Designing a minibinder for a guanylate kinase-like protein

The target is a guanylate kinase-like domain-containing protein from Bacillaceae.

Target sequence: MKASISRTTSTTHLNKVYCLIGPSGAGKSSLARELGLPEVISYRTRQELRPGEIDGVDGHFISKEEFLKMKEQDLWITDTEYAGEYYGITQGELLELESSPMVYVIDWPGLELFKDGIEKIEGYSRDQIVSIFIHTPRKDLEARMIRQGRNKEEIRARLDRADRDYAASSKCDYVVSNENGDMKNALCEILKIIVNDLCYVDKKEIS

Starting binder, 72 residues: MTEEQRKELRKKASENLDKLSELYPDDEDDDFFKLARKFLKAFIKLVLNGRVPKTPRINDDKEVEIFTAEPD

Structure prediction before any mutation:
Amino acid sequence: MKASISRTTSTTHLNKVYCLIGPSGAGKSSLARELGLPEVISYRTRQELRPGEIDGVDGHFISKEEFLKMKEQDLWITDTEYAGEYYGITQGELLELESSPMVYVIDWPGLELFKDGIEKIEGYSRDQIVSIFIHTPRKDLEARMIRQGRNKEEIRARLDRADRDYAASSKCDYVVSNENGDMKNALCEILKIIVNDLCYVDKKEIS
Amino acid sequence: MTEEQRKELRKKASENLDKLSELYPDDEDDDFFKLARKFLKAFIKLVLNGRVPKTPRINDDKEVEIFTAEPD
Repeated sequence: MKASISRTTSTTHLNKVYCLIGPSGAGKSSLARELGLPEVISYRTRQELRPGEIDGVDGHFISKEEFLKMKEQDLWITDTEYAGEYYGITQGELLELESSPMVYVIDWPGLELFKDGIEKIEGYSRDQIVSIFIHTPRKDLEARMIRQGRNKEEIRARLDRADRDYAASSKCDYVVSNENGDMKNALCEILKIIVNDLCYVDKKEIS
Repeated sequence: MTEEQRKELRKKASENLDKLSELYPDDEDDDFFKLARKFLKAFIKLVLNGRVPKTPRINDDKEVEIFTAEPD
């Protein structure tokens, strides 16, 4: 009897990455933390941590030299540059998808790179990426920045960048409102999205 | 799971999320976030690792319950 190599596809059930997108100050990081799911933690090239930052939590902080060396080794799923810093993730940051859904705070250009990059990895698919836009009204963002003590020029620049983020809302799979910092309502809406997806998972595991 | 099992699981899960909101009417109650995380973690465990689709239940004492009568 000839033994065949039985190839169960490694992806009979597909945990997803729930990407939180939206302007700076919309509450994305706080919402991601409150979910308690594993987070995708990106590499960044700023080796000097700011007060309160923790390596491995707020980022994988490495030198530009190491980043470029890893690029020569073709290790990046995504790699991008913003404000003089390089950012990226490797397949290693996705390993927990084998046992849990994950959450990822990312901007729209990063999301597009993530979808393209993940599709190139055996056993992964861009269909595992769910985008959730966290909508906080422009006036609420402005009010928060004023309360934080930022000057008028800095606020204007951040609001101008936020306007590009708002344009992405129509492209995301979901939009969740976070008006006036109502994090309980926003979290419940995100929970419903995740729970409903989990109810759809694994129809093959039942049979 | 069957489509009917999926609909029932979704319905029960939605009822528990509504209960979570009802238990914490104040916006400044950090215990809401702790209970939400417990529910989500329990839900993931039961749905991804369970042989029978179940949802955990949030009771009036603000605890997460699961049914534990599984065979060996």

The site centres on the target's helical stretch from Met183 to Cys199, along with Glu34 to Leu37 and Pro101. The binder meets it with two helices and their connecting loop. Every structure and outcome here is computed, not measured. Each candidate is made from, and compared with, the parent sequence, meaning the best design so far.

1. What happens with methionine in place of Leu17 and leucine in place of Ala36? Prediction: The candidate ranks lower. Met17, in the first helix, adds target Cys188 to its contacts with Leu191 and Lys192, while Leu36, in the second, presses against target Leu187 and Leu191, which alanine only grazes. However, binder Asp18 loses its salt bridge to Lys192. Either mutation could be responsible.

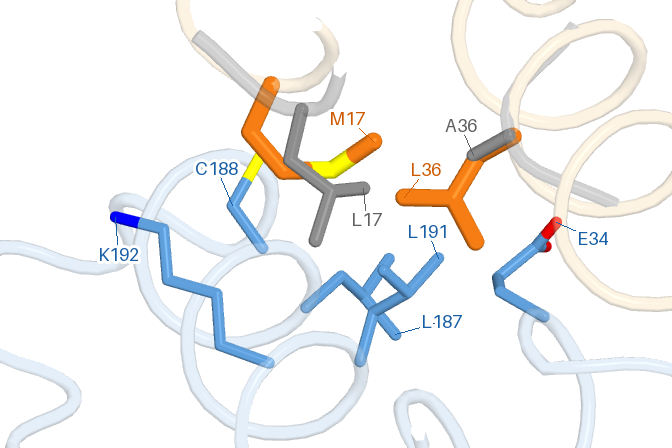
Methionine replaces Leu17 and leucine replaces Ala36 near target Leu187, Leu191 and Lys192, with old side chains gray, new ones orange and target residues blue. Dashes in these pictures mark polar contacts in a single prediction; the text counts only contacts that most of the models share.

2. How does glutamate in place of Phe32 fare? Prediction: Affinity is expected to fall sharply. The second-helix phenylalanine rests against target Lys184 and Cys188, whereas the mutant cannot be placed reliably on the target. Its contacts are therefore unknown, but exchanging a hydrophobic ring for a charge probably removes essential packing.

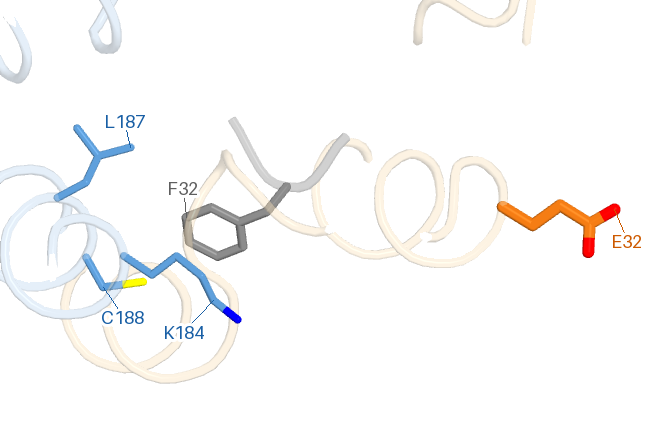
Glutamate replaces Phe32, overlaid on the parent's pose beside target Lys184, Leu187 and Cys188.

3. What follows from serine in place of Asp27 and lysine in place of Leu48? Prediction: The ranking is about the same. Ser27 removes a negative loop charge near target Asp182. In the second helix, Lys48 trades packing against target His13 and Leu198 for a hydrogen bond to the Ser99 backbone. These changes may be minor or may offset each other; neither is kept.

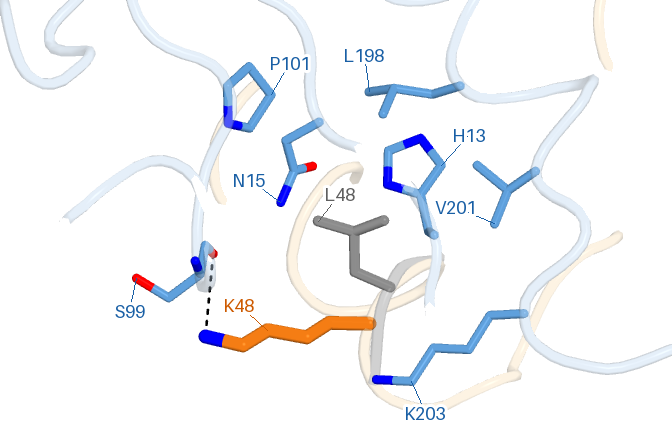
Lysine replaces Leu48 near target His13, Ser99 and Leu198.

4. What does isoleucine in place of Ala13 do? Prediction: It underperforms in silico. Isoleucine fits against target Val195, which alanine hardly reaches, but binder Arg6 loses both its packing and its backbone hydrogen bond with target Cys199. The branched side chain may nudge the first helix away.

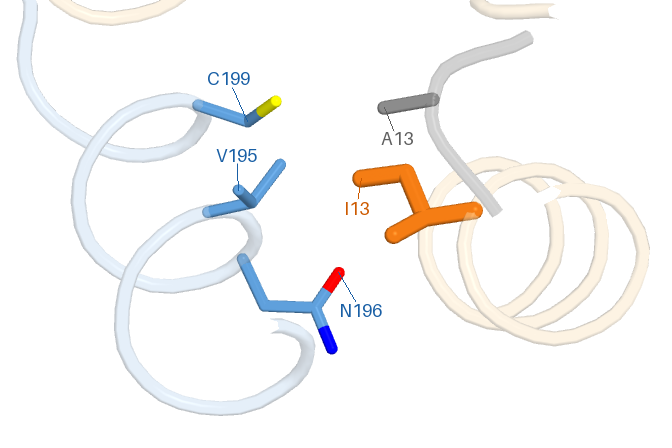
Isoleucine replaces Ala13 beside target Val195, Asn196 and Cys199.

5. How do isoleucine in place of Leu17 and tyrosine in place of Phe33 compare? Prediction: Predicted binding is stronger, and this becomes the parent sequence. Ile17 retains target Leu191 and Lys192 and adds Cys188 and Val195. Tyr33, in the second helix, keeps a ring against target Glu34 and Leu187 but leaves Met183. Binder Arg6 also gains a salt bridge to target Asp202. Broader hydrophobic contact may help, though neither mutation can be credited alone.

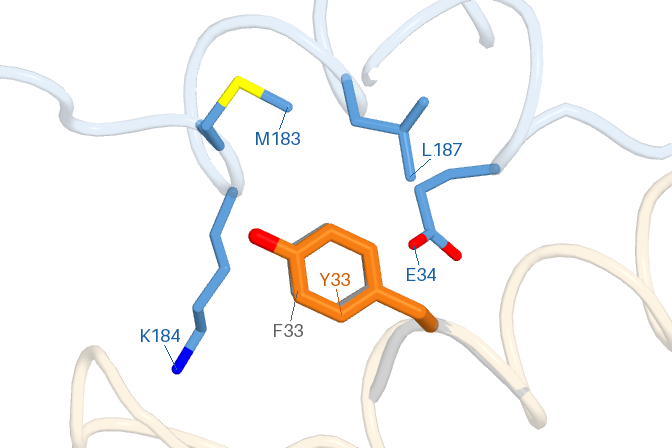
Tyrosine replaces Phe33 among target Glu34, Met183, Lys184 and Leu187.

6. What is the effect of leucine in place of Ser14? Prediction: Predicted affinity rises, and the mutation joins Ile17 and Tyr33 in the parent sequence. Serine only brushes target Lys192; leucine reaches from the first helix to cover both Lys192 and Val195, and binder Leu40 gains target Ile194. This nonpolar packing apparently outweighs the loss of polar links from binder Arg6 and Arg10 to target Asp202 and Tyr200, respectively.

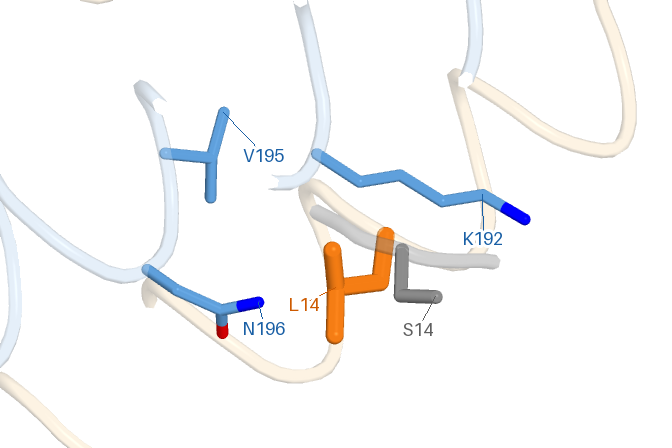
Leucine replaces Ser14 next to target Lys192, Val195 and Asn196.

7. What about alanine in place of both Glu3 and Glu28? Prediction: Predicted affinity holds roughly steady, and the parent sequence stays. Neither glutamate has a consistent target partner. Ala3, in the first helix, now meets target Val201, and Ala28, in the loop, meets target Lys184. Such small peripheral contacts seem to add little.

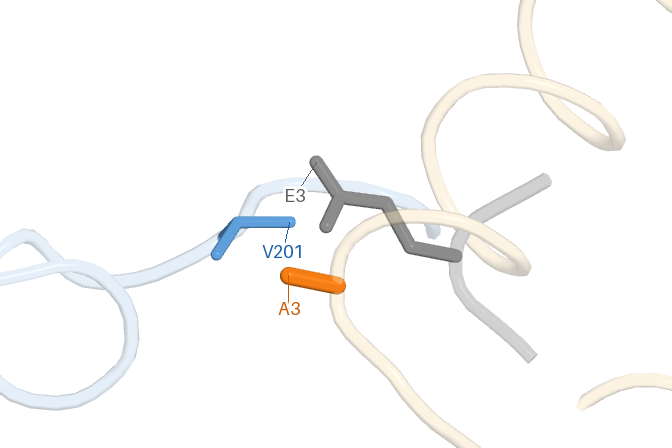
Alanine replaces Glu3 near target Val201.

8. How does the binder respond to glutamate in place of Lys7 and serine in place of Ala36? Prediction: It ranks about level, so neither is retained. Glu7, in the first helix, hydrogen-bonds to target Tyr200, where lysine has no lasting contact. Ser36, like alanine, just skims target Leu187 and Leu191, suggesting that a small polar group is tolerated there.

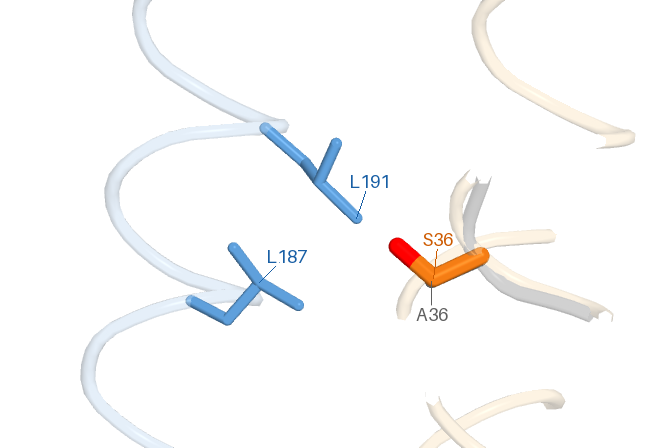
Serine replaces Ala36 opposite target Leu187 and Leu191.

9. What comes of arginine in place of Pro25 and threonine in place of Leu48? Prediction: Predicted binding is essentially unchanged, and the parent sequence stands. Loop position 25 scarcely meets target Lys184 with either side chain. Leu48 by now only grazes target Asn15, Ser99 and Ser100, and threonine only Asn15. Both positions appear marginal to the interface.

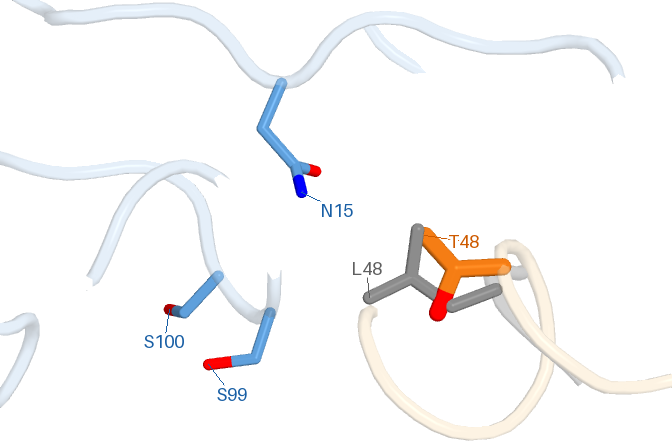
Threonine replaces Leu48 near target Asn15, Ser99 and Ser100.

10. What happens with methionine in place of both Arg10 and Ile17? Prediction: The candidate ranks far lower. Met10, in the first helix, still lies against target Asn196 and Cys199 but lacks arginine's hydrogen bond to Asn196. Met17 gives up target Cys188, and binder Leu40 loses target Ile194. The salt bridge from binder Asp18 to target Lys192 disappears, as in candidate 1. That repetition casts suspicion on Met17, although it is never tested alone.

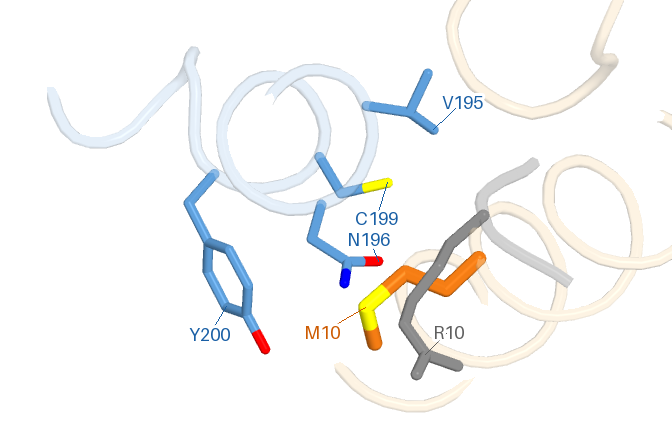
Methionine replaces Arg10 beside target Val195, Asn196, Cys199 and Tyr200.

11. How do isoleucine in place of Ala36 and tryptophan in place of Phe43 perform? Prediction: The pair is expected to reduce affinity. Ile36 makes fuller contact with target Leu187 and Leu191, and Trp43, in the second helix, meets the same target Val195, Leu198 and Cys199 as phenylalanine. Binder Ala13 loses Val195, although other contacts form. Extra bulk may shift the helices, but the contacts do not identify which mutation is costly.

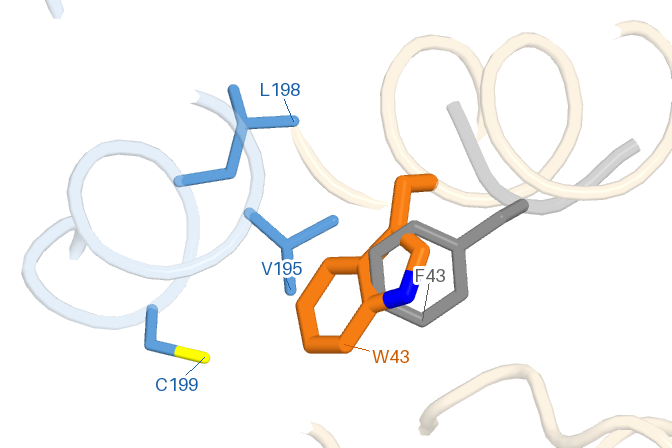
Tryptophan replaces Phe43 against target Val195, Leu198 and Cys199.

12. What does leucine in place of Ile44 do? Prediction: The ranking hardly moves, and Ile44 stays. Both side chains reach from the second helix to target Pro101, so this hydrophobic contact seems indifferent to where the chain branches.

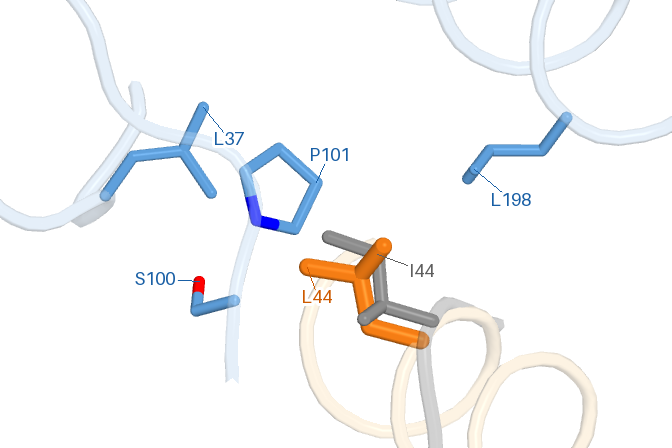
Leucine replaces Ile44 near target Leu37, Pro101 and Leu198.

13. What is the result of phenylalanine in place of Tyr24? Prediction: Predicted affinity is much the same, and Tyr24 remains. This loop residue hydrogen-bonds to target Lys184 through its own backbone in both versions, which probably makes the hydroxyl dispensable.

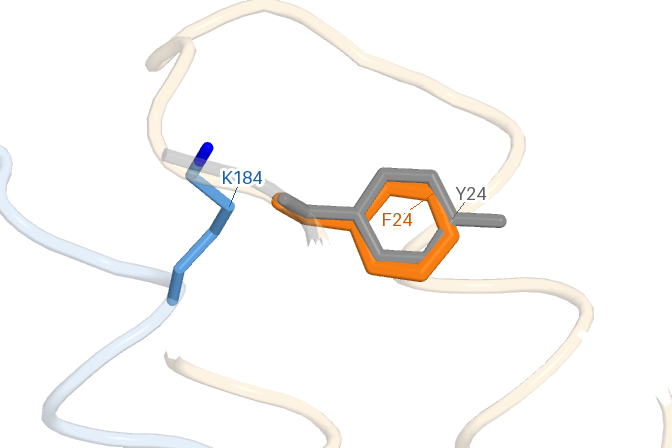
Phenylalanine replaces Tyr24 beside target Lys184.

14. How does leucine in place of Tyr33 fare? Prediction: Predicted binding is weaker. In the current parent sequence, tyrosine lies against target Glu34 and Leu187 and hydrogen-bonds to the Lys184 backbone. Leucine keeps only Glu34, and a new backbone hydrogen bond from binder Pro25 to Lys184 does not compensate. The ring's reach, and perhaps its hydroxyl, seem to matter.

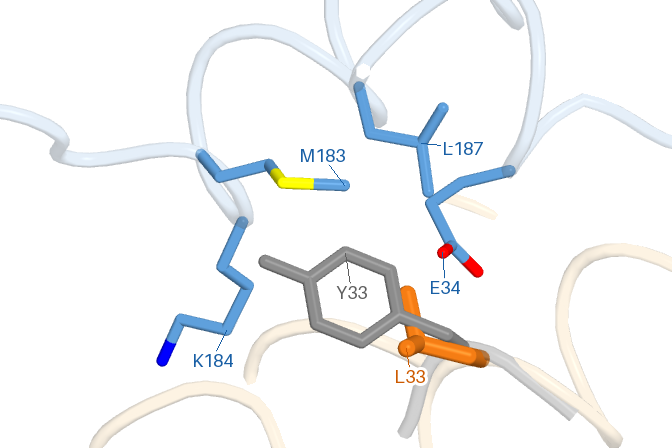
Leucine replaces Tyr33 among target Glu34, Lys184 and Leu187.

15. What does glutamate in place of Lys7 do on its own? Prediction: The candidate performs comparably in silico and is not carried forward. Glu7 again supplies a hydrogen bond to target Tyr200 that lysine lacks, while binder Leu9 loses target Cys199. As in candidate 8, this probably exposed bond brings no net benefit.

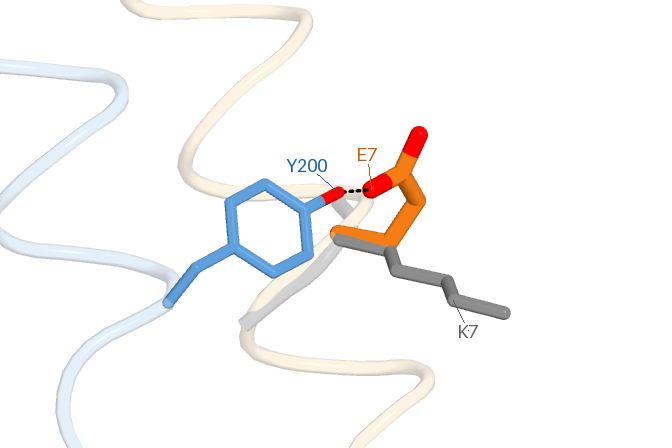
Glutamate replaces Lys7 near target Tyr200.

16. What follows from tryptophan in place of Phe32 and lysine in place of Arg37? Prediction: The candidate ranks alongside the parent sequence, which is retained. Trp32 keeps target Lys184 and Cys188 and adds Leu187. Lys37, in the second helix, preserves the salt bridge to target Glu34 and the contact with Gly36, while binder Leu40 takes over Leu35. Conserving the aromatic ring and positive charge plausibly preserves the fit.

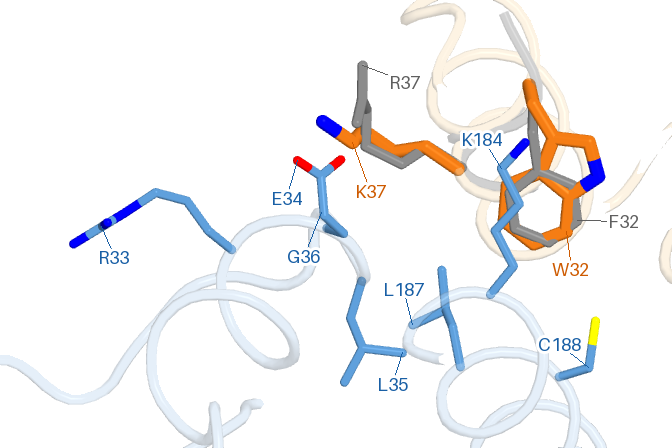
Lysine replaces Arg37 and tryptophan replaces Phe32 near target Glu34, Leu35, Lys184, Leu187 and Cys188.

The best design overall is candidate 6, carrying Leu14, Ile17 and Tyr33. It outperforms the starting binder in silico, and its interface is predicted with confidence.

Final sequence: MTEEQRKELRKKALENIDKLSELYPDDEDDDFYKLARKFLKAFIKLVLNGRVPKTPRINDDKEVEIFTAEPD

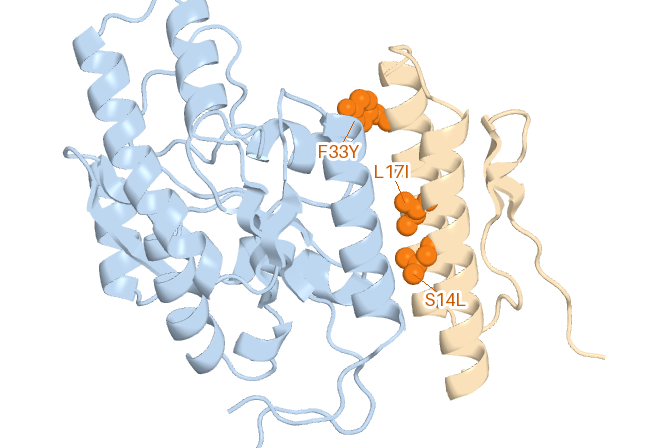
The whole final complex shows the target in pale blue, the binder in pale orange and side chains that differ from the start as orange spheres.

For this target, the predictions favor hydrophobic coverage of its Met183 to Cys199 stretch. The clearest support is for binder leucine at 14, over target Lys192 and Val195, and for aromatic rings at 32 and 33, near target Lys184, Leu187 and Cys188. Isoleucine at 17 is favored in combination with Tyr33. Binder Leu40, Phe43 and either isoleucine or leucine at 44 complete the nonpolar face.

Around that face, the best model pairs binder Asp18 with target Lys192 and a positive residue at 37 with target Glu34, while binder Arg6 and Arg10 hydrogen-bond to target Cys199 and Asn196, respectively. The mutations tried at binder positions 3, 7, 24, 25, 27, 28 and 48 make little predicted difference.

The predictions argue against glutamate at 32, isoleucine at 13 and leucine at 33. With less certainty, because the mutations come in pairs, they also disfavor methionine at 10 or 17, tryptophan at 43 and anything bulky at 36. Small side chains appear to suit binder positions 13 and 36, even though larger ones touch the target more.